The target is a bacterial DNA alkylation repair protein, possibly one domain of it.

Target sequence: MVATWYFIKNNELDTTFEIAKLLLNDKHDLMHKAVGWMLREAGKKDEKQLINFLDRYISQMPRMMLRYAIEKFPEEVRKNILQKK

Starting nanobody, numbered sequentially along the chain: QVQLQESGGGLVQAGGSLRLSCAASGGTLFISYMGWFRQAPGKEREFVAASYWHGDSTYYADSVRGRFTISRDNAKNTVYLEMNSLKPEDTAVYYCAARRGSIPNPAATSEWDFWGQGTQVTVSS

Co-folded model of the target and the binder:
């Protein structure tokens, strides 16, 4: 997780999204929250890349990971996304 | 990719009315705005109206305010433009557009991610 913070802090978003892709299949709840938080922070820097990632991988994302990733979206948008997962 | 299909264009007399429709398909989950632009011959594409998908916010160019109404049907993934009191100056190709995520300036063409093919509206005297 510290390495992930480093990449977000240094605007290395491509590496951040590659790490998130690798961790989609991790089964630990703490990892799901951490990856979701990482995606949220990356999205603060580039909303478009976050949306592209979600559009491609949402069906594979654990619900908690998704919930954390979209936390900064407007409430009605979050409800709509979570309802359709 | 989001695909946009416009319909409802045509020829109408000045003072008349038309209703345009735009149906969105494909990856529509993240659409947050839909709107309309138009382009008259020899002119730049200009903003007409926009609707927020998740609330009641609407936006209009000054030239159409009070005459045009944008509305939506979320169940059909469709946005409408009701055009009343049409003038010859409204003659243009009307384009549907869609935006994923937040939109800082809905009037700017560069803010919109997906575009329809356009539908011709011709207003005669």
């Amino acid at each position: 997780m510290v390495a992930t913070w480093y990449f977000i802090k240094n605007n290395e978003l491509d590496t951040t999204f590659e790490i998130a892709k690798l961790l989609l299949n991790d089964k630990h709840d703490l990892m799901h929250k951490a990856v979701g938080w990482m995606l949220r922070e990356a999205g603060k820097k580039d909303e478009k890349q976050l949306i592209n990632f979600l559009d491609r991988y949402i069906s594979q994302m654990p619900r908690m990971m998704l919930r954390y990733a979209i936390e900064k979206f407007p409430e009605e948008v979050r409800k709509n996304i979570l309802q359709k997962k | 990719q989001v695909q946009l299909q416009e319909s409802g264009g045509g020829l109408v007399q000045a003072g008349g009315s038309l209703r345009l429709s735009c149906a969105a398909s494909g990856g529509t989950l993240f659409i947050s705005y839909m709107g309309w632009f138009r382009q008259a011959p020899g002119k730049e594409r200009e903003f007409v109206a926009a609707s927020y998908w998740h609330g009641d916010s609407t936006y209009y160019a000054d030239s159409v305010r009070g005459r045009f109404t944008i509305s939506r049907d979320n169940a059909k993934n469709t946005v409408y433009l009701e055009m009343n009191s049409l003038k010859p100056e409204d003659t243009a190709v009307y384009y549907c557009a869609a935006r994923r995520g937040s939109i800082p300036n809905p009037a700017a063409t560069s803010e919109w991610d997906f575009w329809g093919q356009g539908t011709q509206v011709t207003v005669s005297s």

Every structure and every binding outcome below is computed from predicted models; nothing here has been measured in a laboratory.

The first mutant carries Gly101→Tyr, in CDR3 of the binder. Looking at Gly101→Tyr, the predicted binding verdict is unfavorable, by a plain margin, so the starting design remains the baseline. In that baseline, Gly101 makes only light contact with the target's Glu47 and Ile51. The model does not place Tyr101 reliably, so its new contacts cannot be read. A likely reason is size: glycine has no side chain, and a large ring may not fit where the loop already runs close to the target.

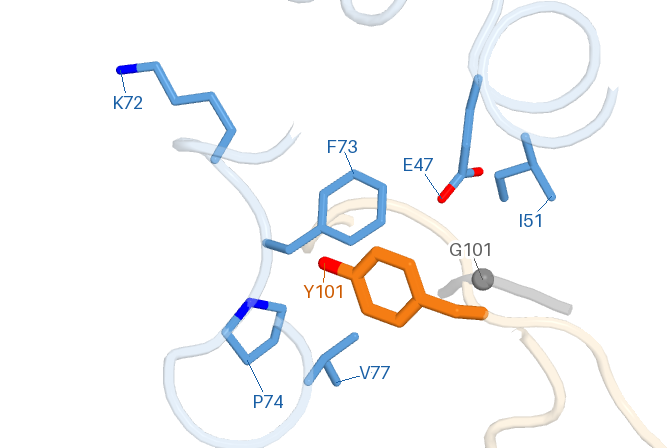
Gly101→Tyr beside the target's Glu47, Ile51, Lys72, Phe73, Pro74 and Val77, with the old side chain in gray, the new one in orange and target residues in blue. These views use one predicted model apiece and draw its polar contacts as dashes; the text counts only contacts that most of the models share.

The next mutant combines Gly27→Leu + Tyr52→Ser + Arg100→Pro + Ser102→Arg. With these four applied, predicted binding to the target is much reduced, and the baseline stands. Gly27 in CDR1 grazes the target's Asp55, and Tyr52 in CDR2 grazes Pro74 and Val77. The two CDR3 residues do more. Arg100 packs against Ile51, hydrogen-bonds to Asn52 and forms a salt bridge with Asp55, while Ser102 hydrogen-bonds to Glu47 through both backbone and side chain. None of the four replacements is placed with confidence. Proline has no charge with which to answer Asp55, which probably hurts, but four simultaneous changes cannot be told apart.

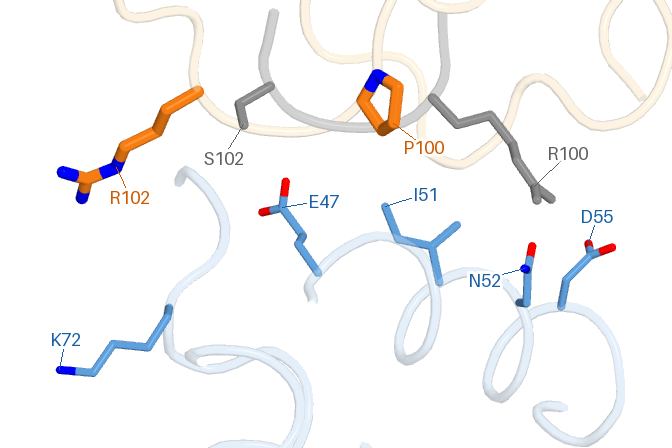
Arg100→Pro and Ser102→Arg near the target's Glu47, Ile51, Asn52, Asp55 and Lys72.

Now consider Pro104→Lys + Ala108→Ser, both in CDR3. After this pair, the binder is predicted to bind about as before, and the baseline is kept unchanged. Neither original residue has a lasting contact with the target, and neither replacement gains one. The result fits that picture: side chains that stay clear of the partner can often change with little predicted effect on binding.

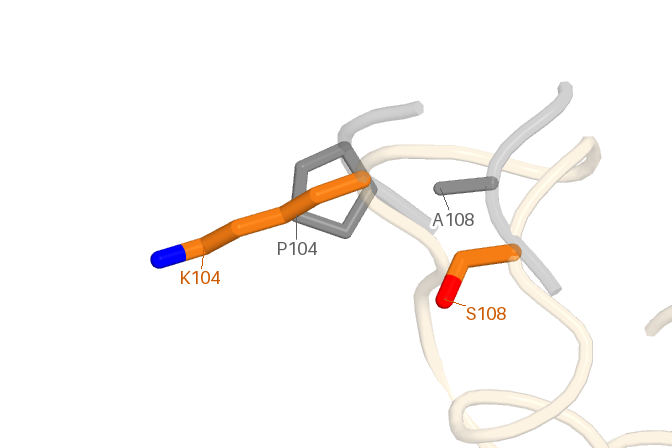
Pro104→Lys and Ala108→Ser, with no target residue close enough to be drawn.

The following mutant changes one CDR1 residue, Phe30→His. Looking at Phe30→His, the predicted binding verdict is strongly unfavorable, and Phe30 stays in the baseline. Phe30 lies against the target's Ile51, Leu54, Asp55 and Ile81, a mostly greasy surface. His30 has no dependable modelled position, so we cannot list what replaces those contacts. Histidine is smaller and more polar than phenylalanine, which probably makes it a poorer partner for the isoleucines and leucine.

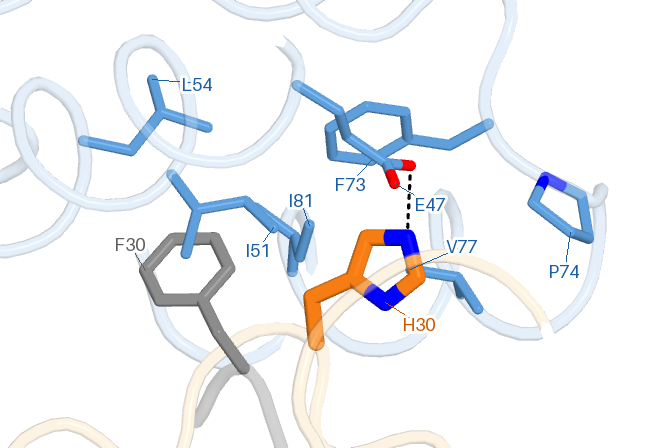
Phe30→His among the target's Glu47, Ile51, Leu54, Phe73, Pro74, Val77 and Ile81.

The same position returns in the double mutant Phe30→Asn + Tyr52→Val. With both substitutions applied, predicted binding to the target is far weaker, and the baseline does not move. Phe30 again gives up its packing on the target's Ile51, Leu54, Asp55 and Ile81, and Tyr52 gives up its slight touch on Pro74 and Val77. The new side chains cannot be located with any certainty. Asparagine is small and polar, so it likely suits the greasy patch badly. Valine's share of the loss remains unknown, because the two changes arrive together.

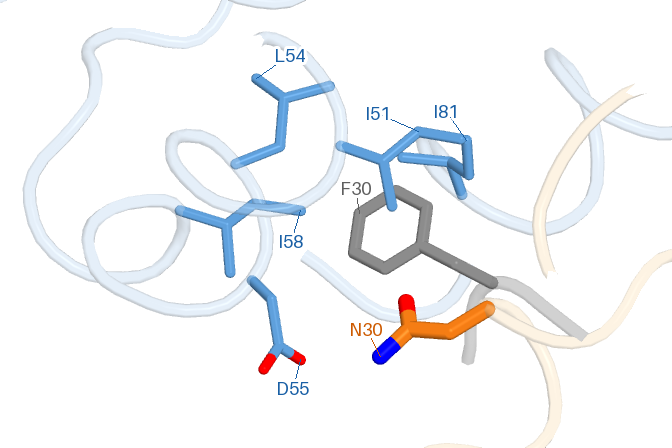
Phe30→Asn, with the variant laid onto the earlier design's pose, near the target's Ile51, Leu54, Asp55, Ile58 and Ile81.

Next comes Ser32→Phe, also in CDR1. After Ser32→Phe, the binder is predicted to bind tighter, by a plain margin, and this mutant becomes the new baseline. Ser32 has no steady contact with the target, whereas Phe32 packs against the target's Phe73 and Val77. The inference is simple: a small polar side chain gives way to a large aromatic one that can cover nonpolar surface. Since this is the only substitution, the predicted gain belongs to it.

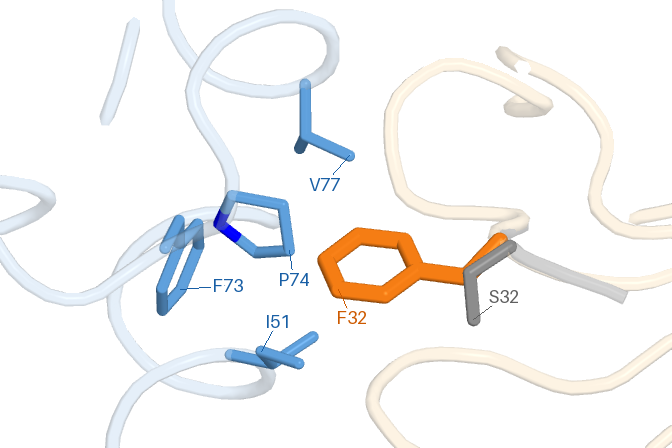
Ser32→Phe near the target's Ile51, Phe73, Pro74 and Val77.

From this baseline, the next mutant makes Arg100→Trp in CDR3. Looking at Arg100→Trp, the predicted binding verdict is unfavorable by a wide margin, and Arg100 is retained. The arginine packs on the target's Ile51, hydrogen-bonds to Asn52 and pairs its positive charge with Asp55. Tryptophan cannot supply that charge, which is a probable cause of the loss. Its own position is too uncertain in the model to show whether its ring finds anything in return.

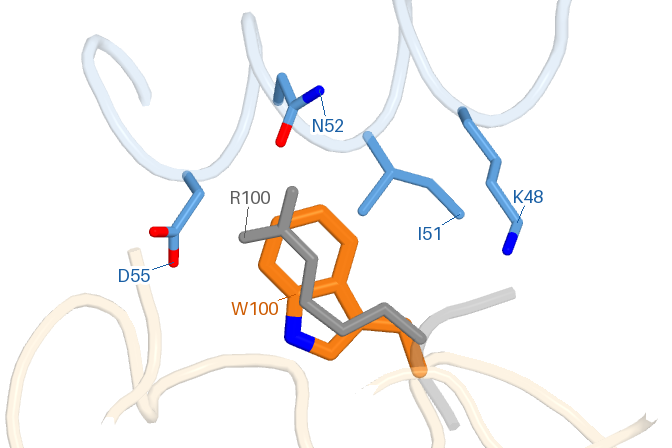
Arg100→Trp beside the target's Lys48, Ile51, Asn52 and Asp55.

Another mutant pairs Phe30→Trp + Ser102→His, joining CDR1 and CDR3. With the pair applied, predicted binding to the target is heavily reduced, so neither substitution is carried forward. The baseline loses a phenylalanine that packs on the target's Ile51, Leu54, Asp55 and Ile81, and a serine that hydrogen-bonds to Glu47. No trustworthy placement emerges for either new residue. Tryptophan is still aromatic and histidine is still polar, so the contacts give no clear reason for so large a drop, nor do they show which change matters more.

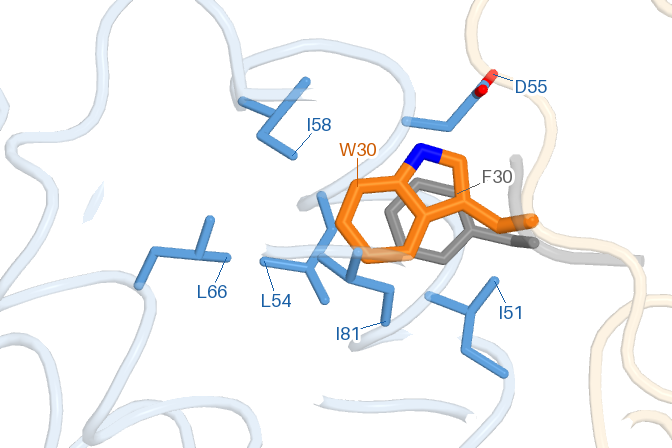
Phe30→Trp near the target's Ile51, Leu54, Asp55, Ile58, Leu66 and Ile81.

Near the end of CDR3 lies the site of Asp113→Tyr. After Asp113→Tyr, the binder is predicted to bind much more loosely, and Asp113 stays in the baseline. This aspartate forms a salt bridge with the target's Lys48. Tyrosine is neutral at ordinary pH, so it cannot replace that attraction between opposite charges, a plausible reason for the result. Where Tyr113 goes instead is not resolved by the model.

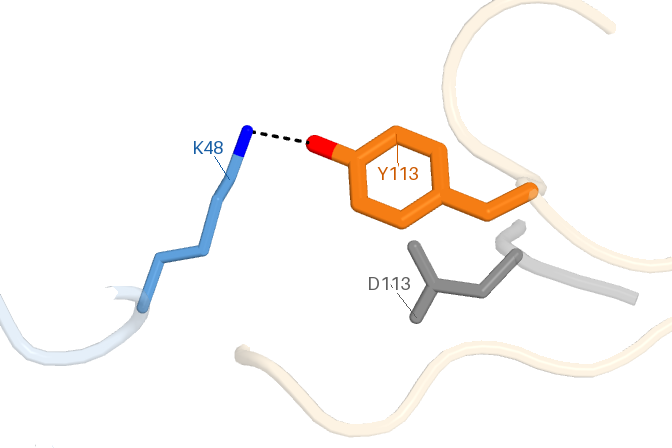
Asp113→Tyr beside the target's Lys48.

Two familiar positions now change together: Phe30→Trp + Arg100→Trp. Looking at this pair, the predicted binding verdict is favorable, a plain improvement, and the double mutant becomes the baseline. Trp30 keeps the target contacts of Phe30, adds packing on Ile58, and hydrogen-bonds to Asp55. Trp100 still packs on Ile51 and now on Asp55, though the arginine's salt bridge and its hydrogen bond to Asn52 are gone. Elsewhere, His54 loses its packing on Glu76. Wider aromatic coverage probably outweighs these losses. Because Arg100→Trp fares badly when Phe30 is present, the predicted benefit appears to depend on the combination.

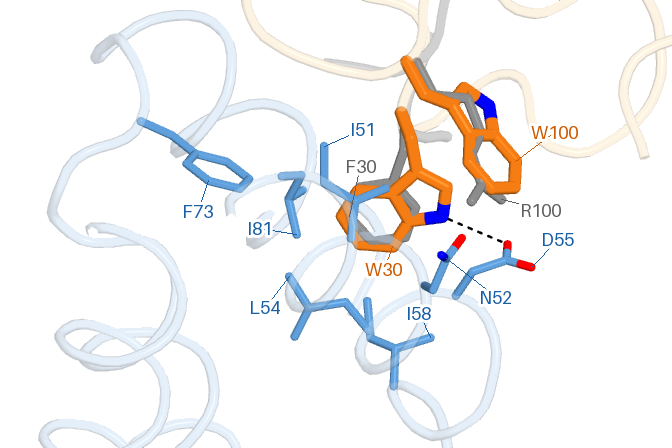
Phe30→Trp and Arg100→Trp among the target's Ile51, Asn52, Leu54, Asp55, Ile58, Phe73 and Ile81.

The next mutant applies His54→Val + Ser102→His + Pro104→Lys + Pro106→Val. With all four in place, predicted binding to the target is enhanced, again plainly, and all four enter the baseline. In CDR2, His54 packs on the target's Val77, while Val54 packs on both Val77 and Glu76. In CDR3, His102 preserves the backbone and side-chain hydrogen bonds to Glu47 and adds packing on Pro74. Lys104 and Val106 make no steady contact, like the prolines before them. The extra packing at 54 and 102 may explain the gain, but no single substitution can claim it.

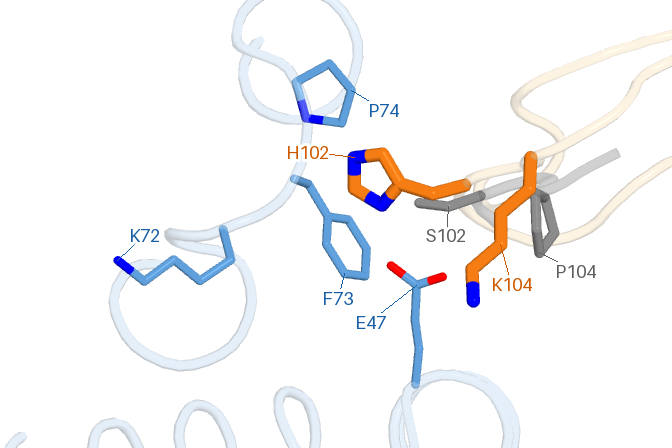
Ser102→His and Pro104→Lys near the target's Glu47, Lys72, Phe73 and Pro74.

A further mutant makes Trp30→Phe + Phe32→Ser + Trp100→Gln + His102→Ser, restoring earlier residues at three positions and placing glutamine at the fourth. After these changes, the binder is predicted to bind far more loosely, and the baseline holds. By now Trp30 also packs on the target's Phe73, and Phe32 also reaches Pro74. The mutant puts these contacts at risk, along with those of Trp100 to Ile51 and Asp55 and of His102 to Glu47 and Pro74. None of the replacements settles into a believable position. Losing so much aromatic surface at once is the likely problem, although the share of each change is hidden.

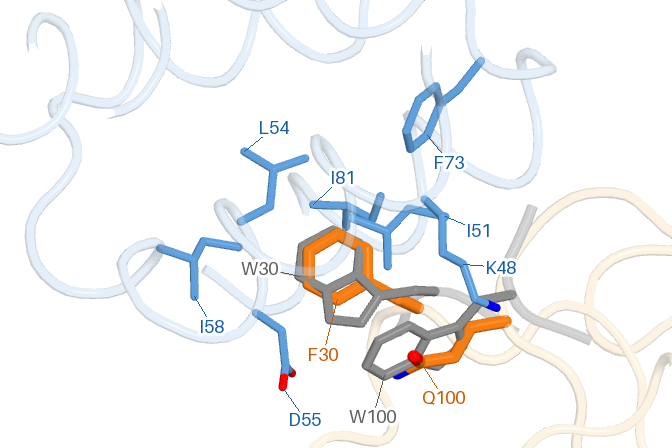
Trp30→Phe and Trp100→Gln near the target's Lys48, Ile51, Leu54, Asp55, Ile58, Phe73 and Ile81.

Position 102 is then tested alone with His102→Trp. Looking at His102→Trp, the predicted binding verdict is unfavorable, plainly though not drastically, and His102 remains. Trp102 keeps the backbone hydrogen bond to the target's Glu47 and the packing on Pro74. What disappears is the side-chain hydrogen bond to Glu47. That loss probably accounts for the drop, and it suggests that a larger ring here does not make up for a missing polar contact.

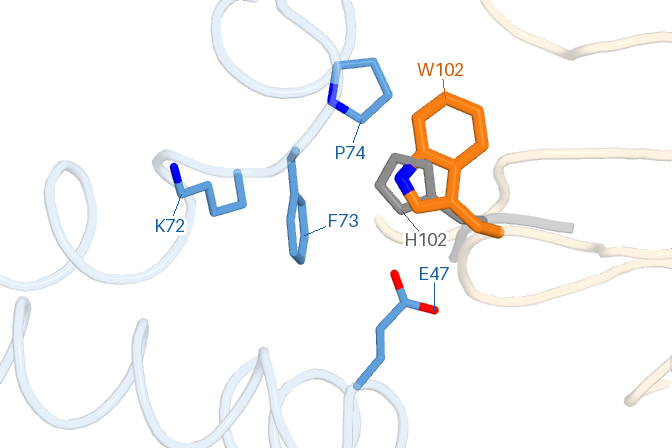
His102→Trp beside the target's Glu47, Lys72, Phe73 and Pro74.

In CDR2, the next mutant carries Ser57→Gly. With Ser57→Gly applied, predicted binding to the target is enhanced, by a plain margin, and the baseline now includes Gly57. Neither serine nor glycine has a steady contact with the target. The one visible gain is indirect: Val54, in the same loop, now also packs on the target's Asn80. Glycine's small size and flexibility may let the loop adjust, but the contacts explain this result only in part.

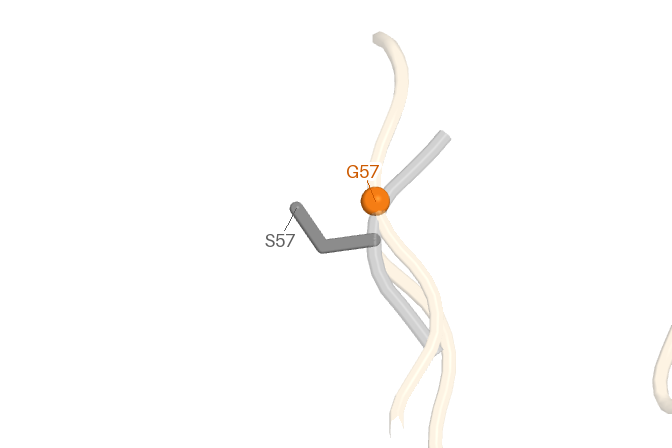
Ser57→Gly, with no target residue close enough to be drawn.

Val54 itself changes in the mutant Val54→Met. After Val54→Met, the binder is predicted to bind much more loosely, and valine is kept. Val54 packs on the target's Glu76, Val77 and Asn80, while Met54 keeps only Val77. Both side chains are nonpolar, so greasiness alone does not separate them. The longer, more flexible methionine probably fits this spot less well than compact valine.

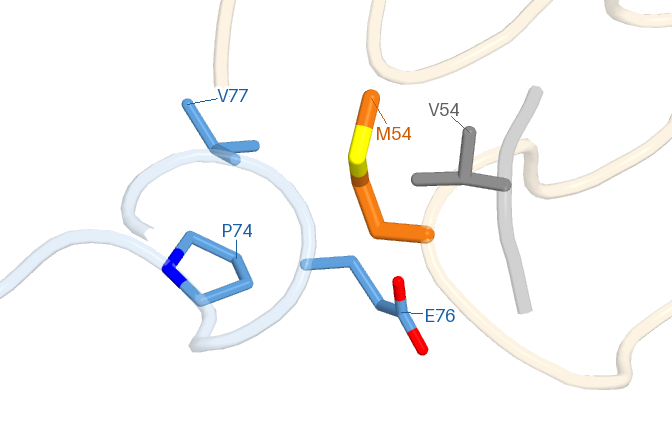
Val54→Met, with the old binder laid onto the new pose, near the target's Pro74, Glu76 and Val77.

Another mutant returns to CDR1 with Phe32→Thr. Looking at Phe32→Thr, the predicted binding verdict is strongly unfavorable, and Phe32 stays. The phenylalanine packs on the target's Phe73, Pro74 and Val77, but Thr32 only brushes Val77. Nearby support weakens too, as Leu29 loses its packing on Ile81 and Val54 loses Asn80. Threonine is probably too small and too polar to cover this nonpolar surface.

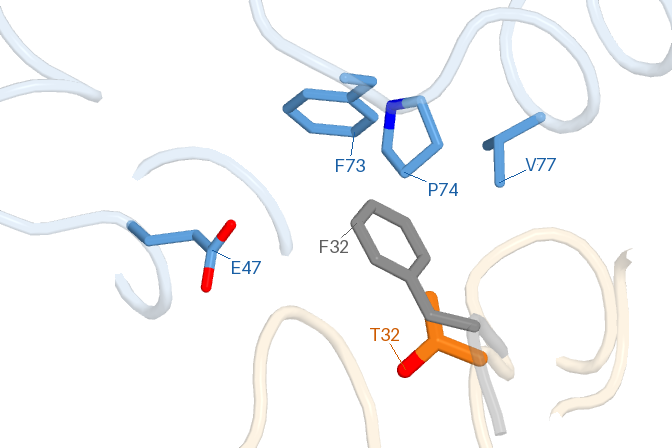
Phe32→Thr near the target's Glu47, Phe73, Pro74 and Val77.

That completes the series, and the overall best is the baseline that gained Ser57→Gly. It is predicted to bind far better than the starting design, with moderate confidence in its modelled interface.

Final nanobody: QVQLQESGGGLVQAGGSLRLSCAASGGTLWIFYMGWFRQAPGKEREFVAASYWVGDGTYYADSVRGRFTISRDNAKNTVYLEMNSLKPEDTAVYYCAARWGHIKNVAATSEWDFWGQGTQVTVSS

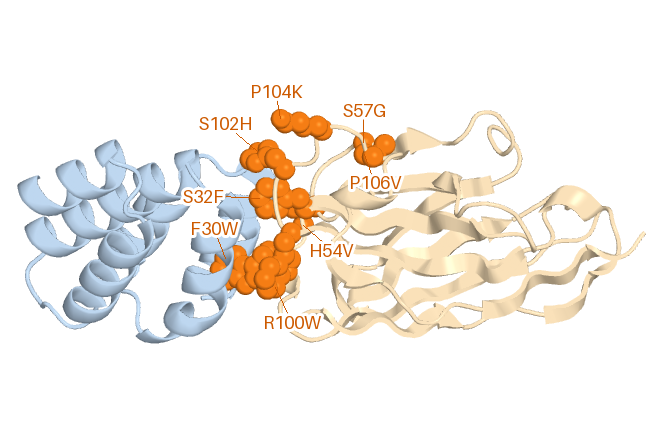
The whole final complex, with the target in pale blue, the binder in pale orange, and the side chains that differ from the start as orange spheres.

What, then, does this target want from a binder? The predictions favor broad aromatic packing from CDR1. Position 32 gives the clearest lesson: phenylalanine is predicted to do better than either serine or threonine when it alone changes, and it covers the target's Phe73, Pro74 and Val77. Position 30 also wants a large aromatic residue against Ile51, Leu54 and Ile81; in the predictions, histidine fails there alone, and asparagine fails in a pair. Leu29, never varied, adds packing on Ile81 and Lys84.

Positions 30 and 100 are best considered together. Tryptophan at 100 is predicted to fail beside Phe30 but to succeed beside Trp30, while Trp30 is predicted to fare poorly when paired with His102 and Arg100. A side chain's value here seems to depend on its neighbors.

In CDR2, position 54 favors compact, nonpolar valine over methionine; its advantage over histidine is less certain, because that change comes in a group. Gly57 is predicted to help without touching the target. In CDR3, position 102 should keep its hydrogen bonds to Glu47. Histidine does this better than tryptophan, though its advantage over serine is never isolated. Asp113 should stay acidic to pair with Lys48, and Gly101 is better left small than replaced by tyrosine. Lysine at 104 appears tolerated. One possible weak point remains: the binder's Arg99 sits near the target's Lys48, and like charges repel, though no mutant tests that position.

The predictions therefore advise against small polar residues in the CDR1 patch, against giving up the charge pair at 113, and against assuming that a substitution that fails in one background must fail in every other.